Sequence changes in an antibody Fv designed against a DUF2969 protein

The target is a DUF2969 domain-containing protein from Enterococcaceae.

Target sequence: MKKNKPVEVEIKEVNGHDELLIGKKVIGKVAKTADEKFQVETTDGILGVFKSQDDAYEEVLKHWNLNN

Starting Fv, numbered sequentially along each chain: VH: QVQLQQPGAELVMPGASVKLSCKASGYNITDYSIHWVKQRPGEGLEWIGEIYPLNGNTNDNQKFKGKATLTVDKSSSTAYMQLSSLTSEDSAVYYCARETLIPGTGFYIEYWGQGTSVTVSS VL: DIQMTQSPSSLSASLGGKVTITCKASQDVDGYLAWYQHKPGKGPRLLIHYADTLQPGIPSRFSGSGSGRDYSFSISNLEPVDIATYYCLQVYGPETFGAGTKLELK

The two are predicted to dock like this:
Amino acid sequence: MKKNKPVEVEIKEVNGHDELLIGKKVIGKVAKTADEKFQVETTDGILGVFKSQDDAYEEVLKHWNLNN
Amino acid sequence: QVQLQQPGAELVMPGASVKLSCKASGYNITDYSIHWVKQRPGEGLEWIGEIYPLNGNTNDNQKFKGKATLTVDKSSSTAYMQLSSLTSEDSAVYYCARETLIPGTGFYIEYWGQGTSVTVSS
Amino acid sequence: DIQMTQSPSSLSASLGGKVTITCKASQDVDGYLAWYQHKPGKGPRLLIHYADTLQPGIPSRFSGSGSGRDYSFSISNLEPVDIATYYCLQVYGPETFGAGTKLELK
């Protein structure tokens, strides 16, 4: 059973959106939409649109945790 | 297999408008953005903009503001670019292309259509 | 806007030889750079992403390198199928292509 470690997440602004990185690897992006919401994209494509930036970030991380 | 199908050619009159189509297959069009790229004869590639088909949001090259309008019809899995007020400067090949998240490295334009050649007769 | 200065605009090389193409960005693009092959009558083909990573199915005789503002693309052991125009594309900001390099064989 793996120990539960803190994961260092880097957020980097690229081309007008936020890329999220773990271990220098891009795991997804959060893009602000015209209606002030936040679109989430991962390796499974666009997963949805969220009302807050923090919820969008959490969705990228949740997707990564479920697949890693 | 991801494919983007474009008509081969359009012949149009100056001052008119044309609506170029890009039909996506092999994936759900709402999953990835579609980019549009211009190439004039003998010249290089020029980015026009991108559209997110899920919600219709666009990122546009300011150079093409008022010239190019990007839309999508999700029910037919088709992206469109309308070019307005056509002049000889608009005679070019226009490509649609799909963005992909390449794991670990980021978002890159990966799949391209074969292009539509637009000729604006003078 | 980030401008990409691609050199040379054209070049001629022998079968089996090696060529190198460069792109210089007007500002740091942090490796967010791709290389494309474009042949007449076809859509461009993505060869390399993130400066140095080959796409699946691309022969290892294609390579990319660089960081910051300065990027290079090389083809070794040139073959007739490599006749094409090659473009860099930065995706760190709003997409901009280099002007292209037309490769011809002697």

All structures and outcomes described here are computed predictions, not experimental measurements.

Round 1 combines light-chain Y92R and G93L. There is reason to expect that the pair makes binding much weaker. In the starting design, light-chain Y92 rests against target V14, and the backbones of light-chain Y92 and G93 both hydrogen-bond to target N15. The variant cannot be placed reliably on the target. A leucine in place of glycine may disturb this close backbone approach, but the arginine could also be responsible.

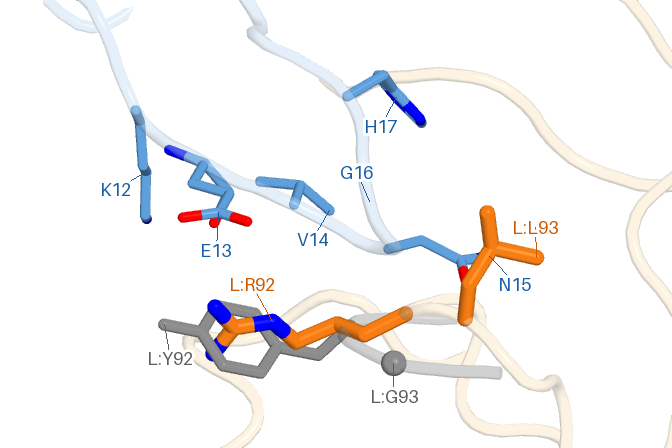
Light-chain Y92R and G93L laid onto the earlier pose near target V14 and N15, with old side chains gray, new ones orange and target residues blue. In every panel, a dashed line is a polar contact in that particular model; only those that persist from model to model count as bonds in the text.

Round 2 introduces light-chain Y32E and V91I, and predicted affinity worsens sharply. Light-chain Y32 lies against target V14 and E19 and hydrogen-bonds to the latter, while light-chain V91 only grazes target V14 and N15. No dependable binding geometry emerges for the variant. Glutamate plausibly sacrifices the ring's packing and repels target E19, although its effect is not isolated.

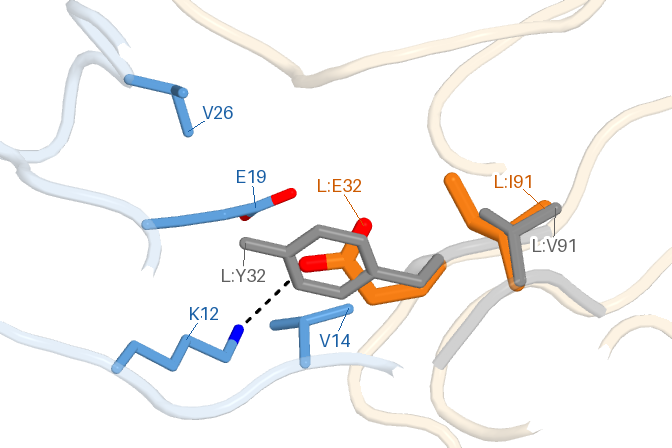
Light-chain Y32E and V91I with target K12, V14, E19 and V26.

In round 3, heavy-chain G104A with light-chain V91L is predicted to spare affinity. Heavy-chain 104 trades a backbone hydrogen bond with target V26 for packing against target K25, and light-chain 91 remains marginal. Nearby, heavy-chain L101 gains contact with target V26 as heavy-chain P103 loses target T43. These exchanges may cancel out, and the starting design remains the running best.

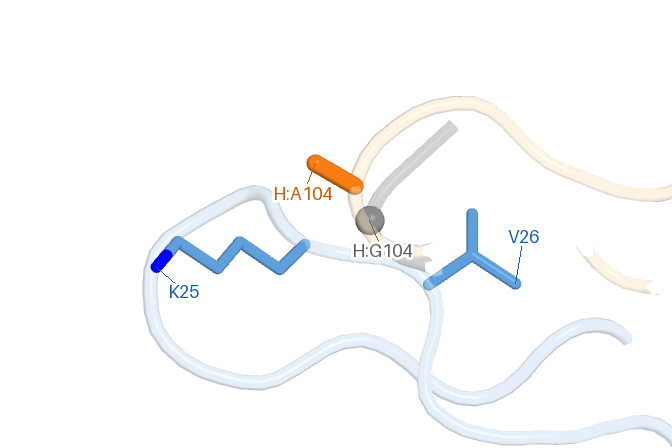
Heavy-chain G104A with target K25 and V26.

The round 4 binder, bearing heavy-chain N57Y and G106W, is modelled to engage the target far less tightly than the running best does. Heavy-chain N57 originally sits against target T33, and heavy-chain G106 skims target E19 and V26. The large aromatic replacements may crowd the interface, but the variant's placement is too uncertain to show a clash at either site.

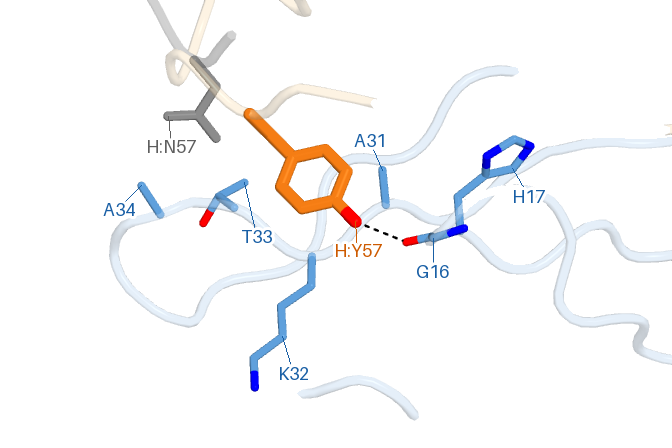
Heavy-chain N57Y with target H17, K32, T33 and A34.

Round 5 pairs heavy-chain G106E with light-chain G93S, and prediction places it far below the running best. Again there is no trustworthy model of the new contacts. A carboxylate at heavy-chain 106 could be repelled by nearby target E19, while serine could disturb the backbone bond from light-chain 93 to target N15.

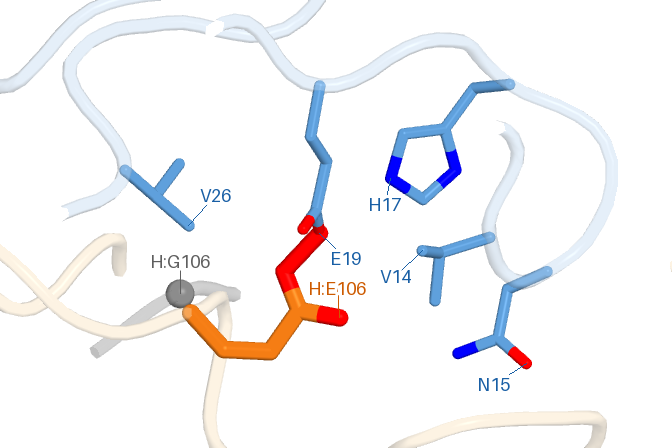
Heavy-chain G106E with target V14, N15, H17, E19 and V26.

Round 6 tests heavy-chain L101F, and there is reason to expect stronger binding. In the third heavy-chain binding loop, leucine contacts target T42 and T43. Phenylalanine keeps these contacts and also reaches target strand residues V26, I27 and G28. Its broad, flat ring probably covers this surface more fully, particularly where glycine leaves the target backbone accessible. The change is carried forward.

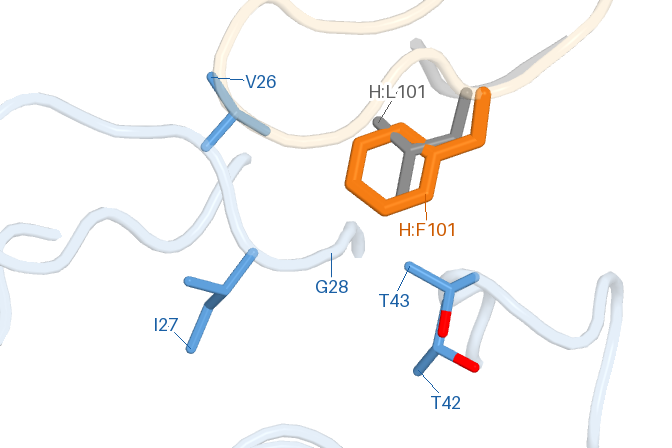
Heavy-chain L101F with target V26, I27, G28, T42 and T43.

Round 7 introduces heavy-chain T30A, and predicted affinity is maintained. Both residues merely brush target I46, suggesting that the threonine hydroxyl contributes little at this edge of the interface. The change is not kept.

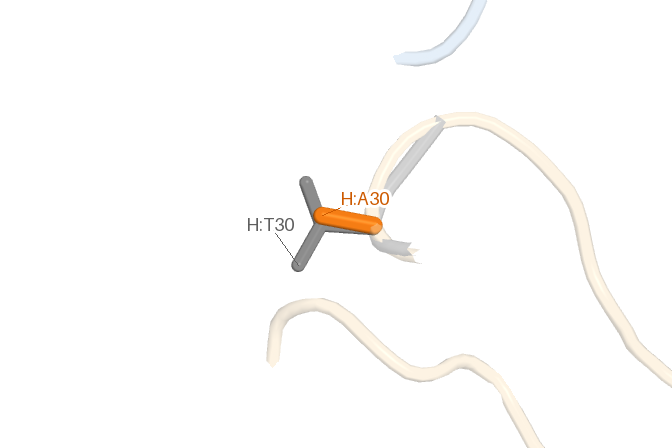
Heavy-chain T30A, with no target residue close enough to be drawn.

In round 8, heavy-chain T105R is predicted to compromise affinity. Threonine and arginine each make only glancing contact with target V26, so the contacts do not explain the loss. Added positive charge near the target's K24 and K25 is one possible cause. Threonine stays.

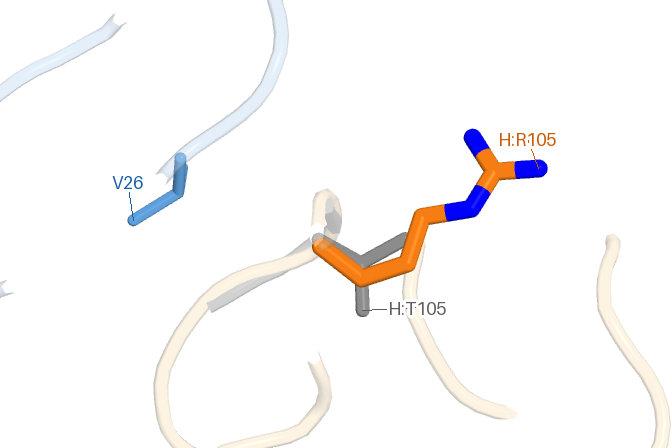
Heavy-chain T105R with target V26.

The round 9 binder, bearing heavy-chain Y32T and light-chain Y92L, is modelled to engage the target more tightly than the running best does. Heavy-chain 32 exchanges packing against target G45 for a hydrogen bond to target E41, a suitable partner for threonine's hydroxyl. Leucine at light-chain 92 preserves both the contact with target V14 and the backbone bond to target N15, so a ring appears unnecessary there.

Elsewhere, heavy-chain N59 gains a hydrogen bond to the backbone of target N15, light-chain G93 loses its bond to that residue, and light-chain D30 and Y32 settle against target K12. The benefit cannot be assigned to either change alone, and both are carried forward.

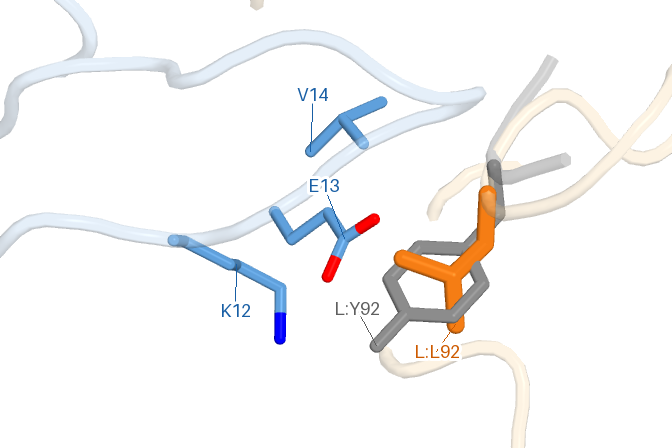
Light-chain Y92L with target K12, E13 and V14.

Round 10 tests light-chain G93S alone, and prediction places it below the running best. Serine, like glycine, scarcely meets target N15, but heavy-chain Y52 loses its packing against target H17. Glycine may permit a loop shape that helps seat the neighbouring heavy chain, and it is retained.

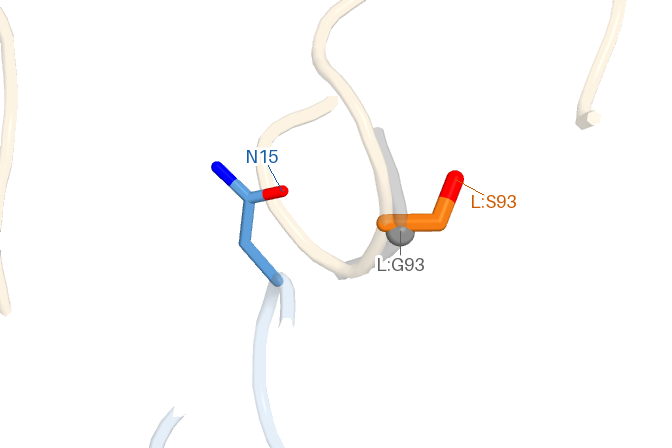
Light-chain G93S with target N15.

Round 11 makes the heavy-chain change N55S, which is expected to leave binding neither stronger nor weaker. Serine preserves the hydrogen bond to target Q39, suggesting that a small hydroxyl side chain can stand in for the amide. Heavy-chain L54 gains contact with target G48, and heavy-chain F107 with target E19, without evident benefit. The running best is unchanged.

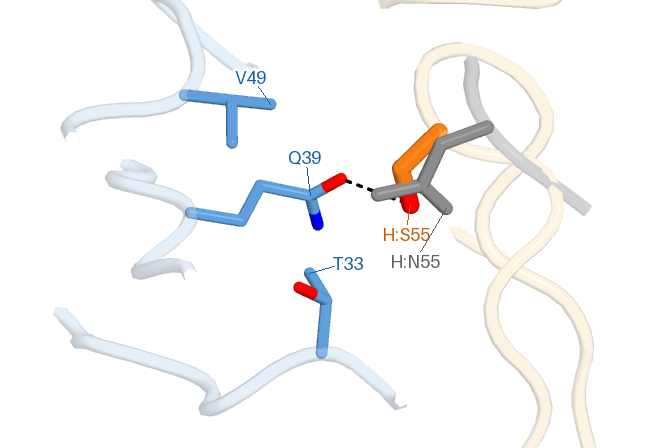
Heavy-chain N55S with target T33, Q39 and V49.

Round 12 introduces heavy-chain N55T and light-chain E95M, and predicted affinity improves. Threonine keeps the hydrogen bond to target Q39 and also packs against it, plausibly through the methyl group that serine lacks. Light-chain E95, hydrogen-bonded to target N15 at the start, only grazes it by this stage, as does methionine. The added packing is the visible difference, but removing the charge may matter too. Both changes are carried forward.

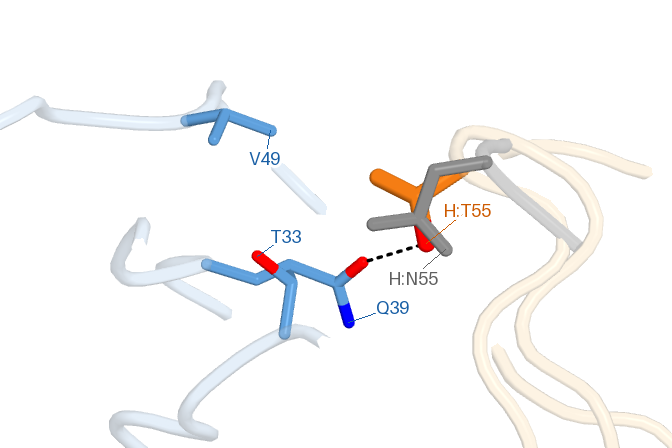
Heavy-chain N55T with target T33, Q39 and V49.

In round 13, heavy-chain T30A with light-chain G31D is predicted to spare affinity. Heavy-chain 30 again stays at the fringe of target I46, and light-chain 31 has no persistent target contact as either glycine or aspartate. Both positions appear peripheral, and neither change is kept.

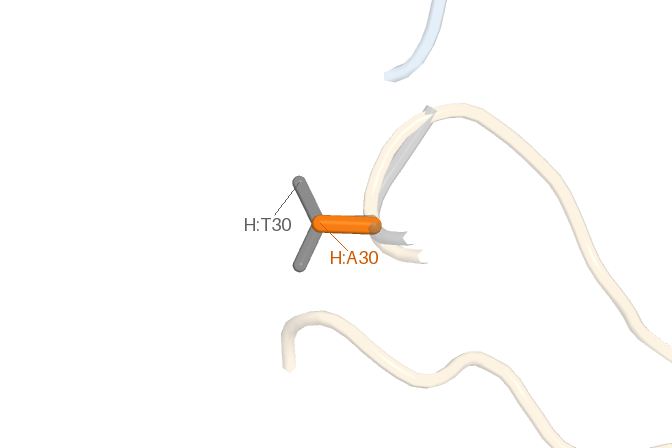
Heavy-chain T30A, with no target residue within drawing distance.

The round 14 binder, bearing light-chain V91A, is modelled to engage the target about as tightly as the running best does. Either side chain only skims target V14 and N15, and a new contact between heavy-chain Y52 and target I46 brings no clear gain. As in round 3, side-chain size seems to matter little here. Valine stays.

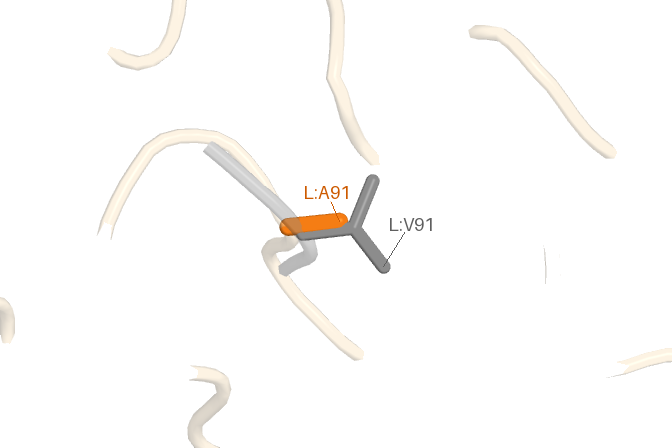
Light-chain V91A, with no target residue close enough to be drawn.

Round 15 pairs heavy-chain T55S with light-chain G93S, and prediction places it below the running best. Heavy-chain S55 holds the hydrogen bond to target Q39 but gives up the packing. Light-chain 93 remains in slight contact with target N15, while heavy-chain N59 loses a hydrogen bond to that residue. Because light-chain G93S is unfavourable alone in round 10, the decline need not come from the lost methyl group. Neither change is kept.

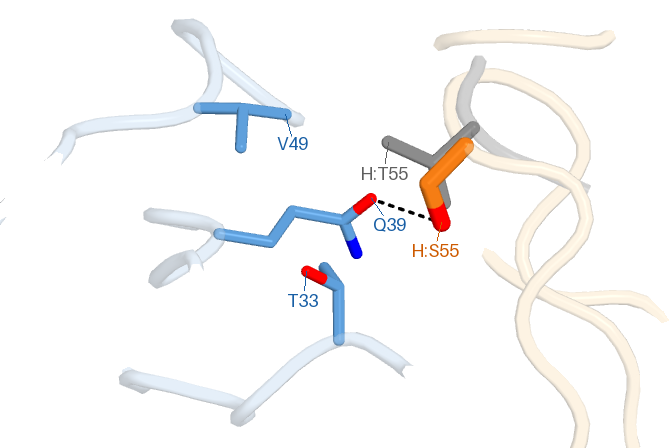
Heavy-chain T55S with target T33, Q39 and V49.

The overall best is the round 12 design, which carries heavy-chain Y32T, N55T and L101F with light-chain Y92L and E95M. It is predicted to bind far better than the starting design, and its interface is modelled with confidence.

Final Fv: VH: QVQLQQPGAELVMPGASVKLSCKASGYNITDTSIHWVKQRPGEGLEWIGEIYPLTGNTNDNQKFKGKATLTVDKSSSTAYMQLSSLTSEDSAVYYCARETFIPGTGFYIEYWGQGTSVTVSS VL: DIQMTQSPSSLSASLGGKVTITCKASQDVDGYLAWYQHKPGKGPRLLIHYADTLQPGIPSRFSGSGSGRDYSFSISNLEPVDIATYYCLQVLGPMTFGAGTKLELK

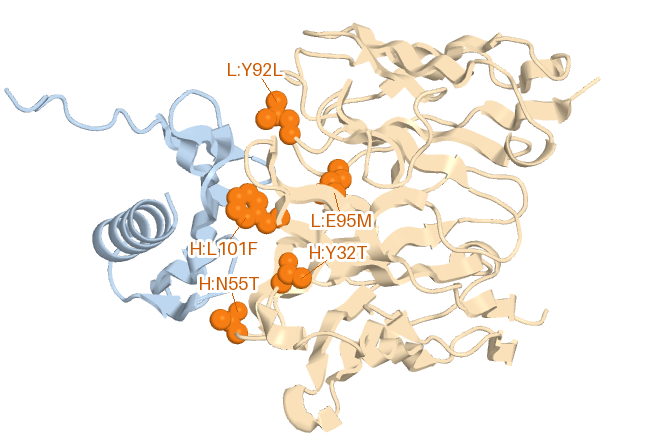
The whole final complex, with the target pale blue, the binder pale orange and side chains that differ from the start as orange spheres.

Against this target, the predictions most clearly favour a broad aromatic side chain, phenylalanine, at heavy-chain 101, spanning target V26 to G28, T42 and T43. On the evidence of paired changes, they also favour threonine at heavy-chain 32 and 55, hydrogen-bonding to target E41 and Q39 respectively, alongside leucine at light-chain 92 and methionine at light-chain 95.

The modelled interface further rests on aromatic packing by heavy-chain Y52 and F107 and light-chain Y32, and on salt bridges from heavy-chain E99 to target K29 and from light-chain D30 to target K12. Backbone bonds join heavy-chain D31 and G104 and light-chain L92 to target I46, V26 and N15 respectively, and heavy-chain N57 and N59 add hydrogen bonds. The individual contributions of these residues remain untested. Heavy-chain 30 and light-chain 31 and 91 appear tolerant but offer no gain.

The predictions favour keeping glycine at light-chain 93 and avoiding arginine at heavy-chain 105. Less certainly, since each appears only in a pair, they argue against glutamate at light-chain 32 or heavy-chain 106 near target E19, bulky aromatics at heavy-chain 57 or 106, and arginine at light-chain 92.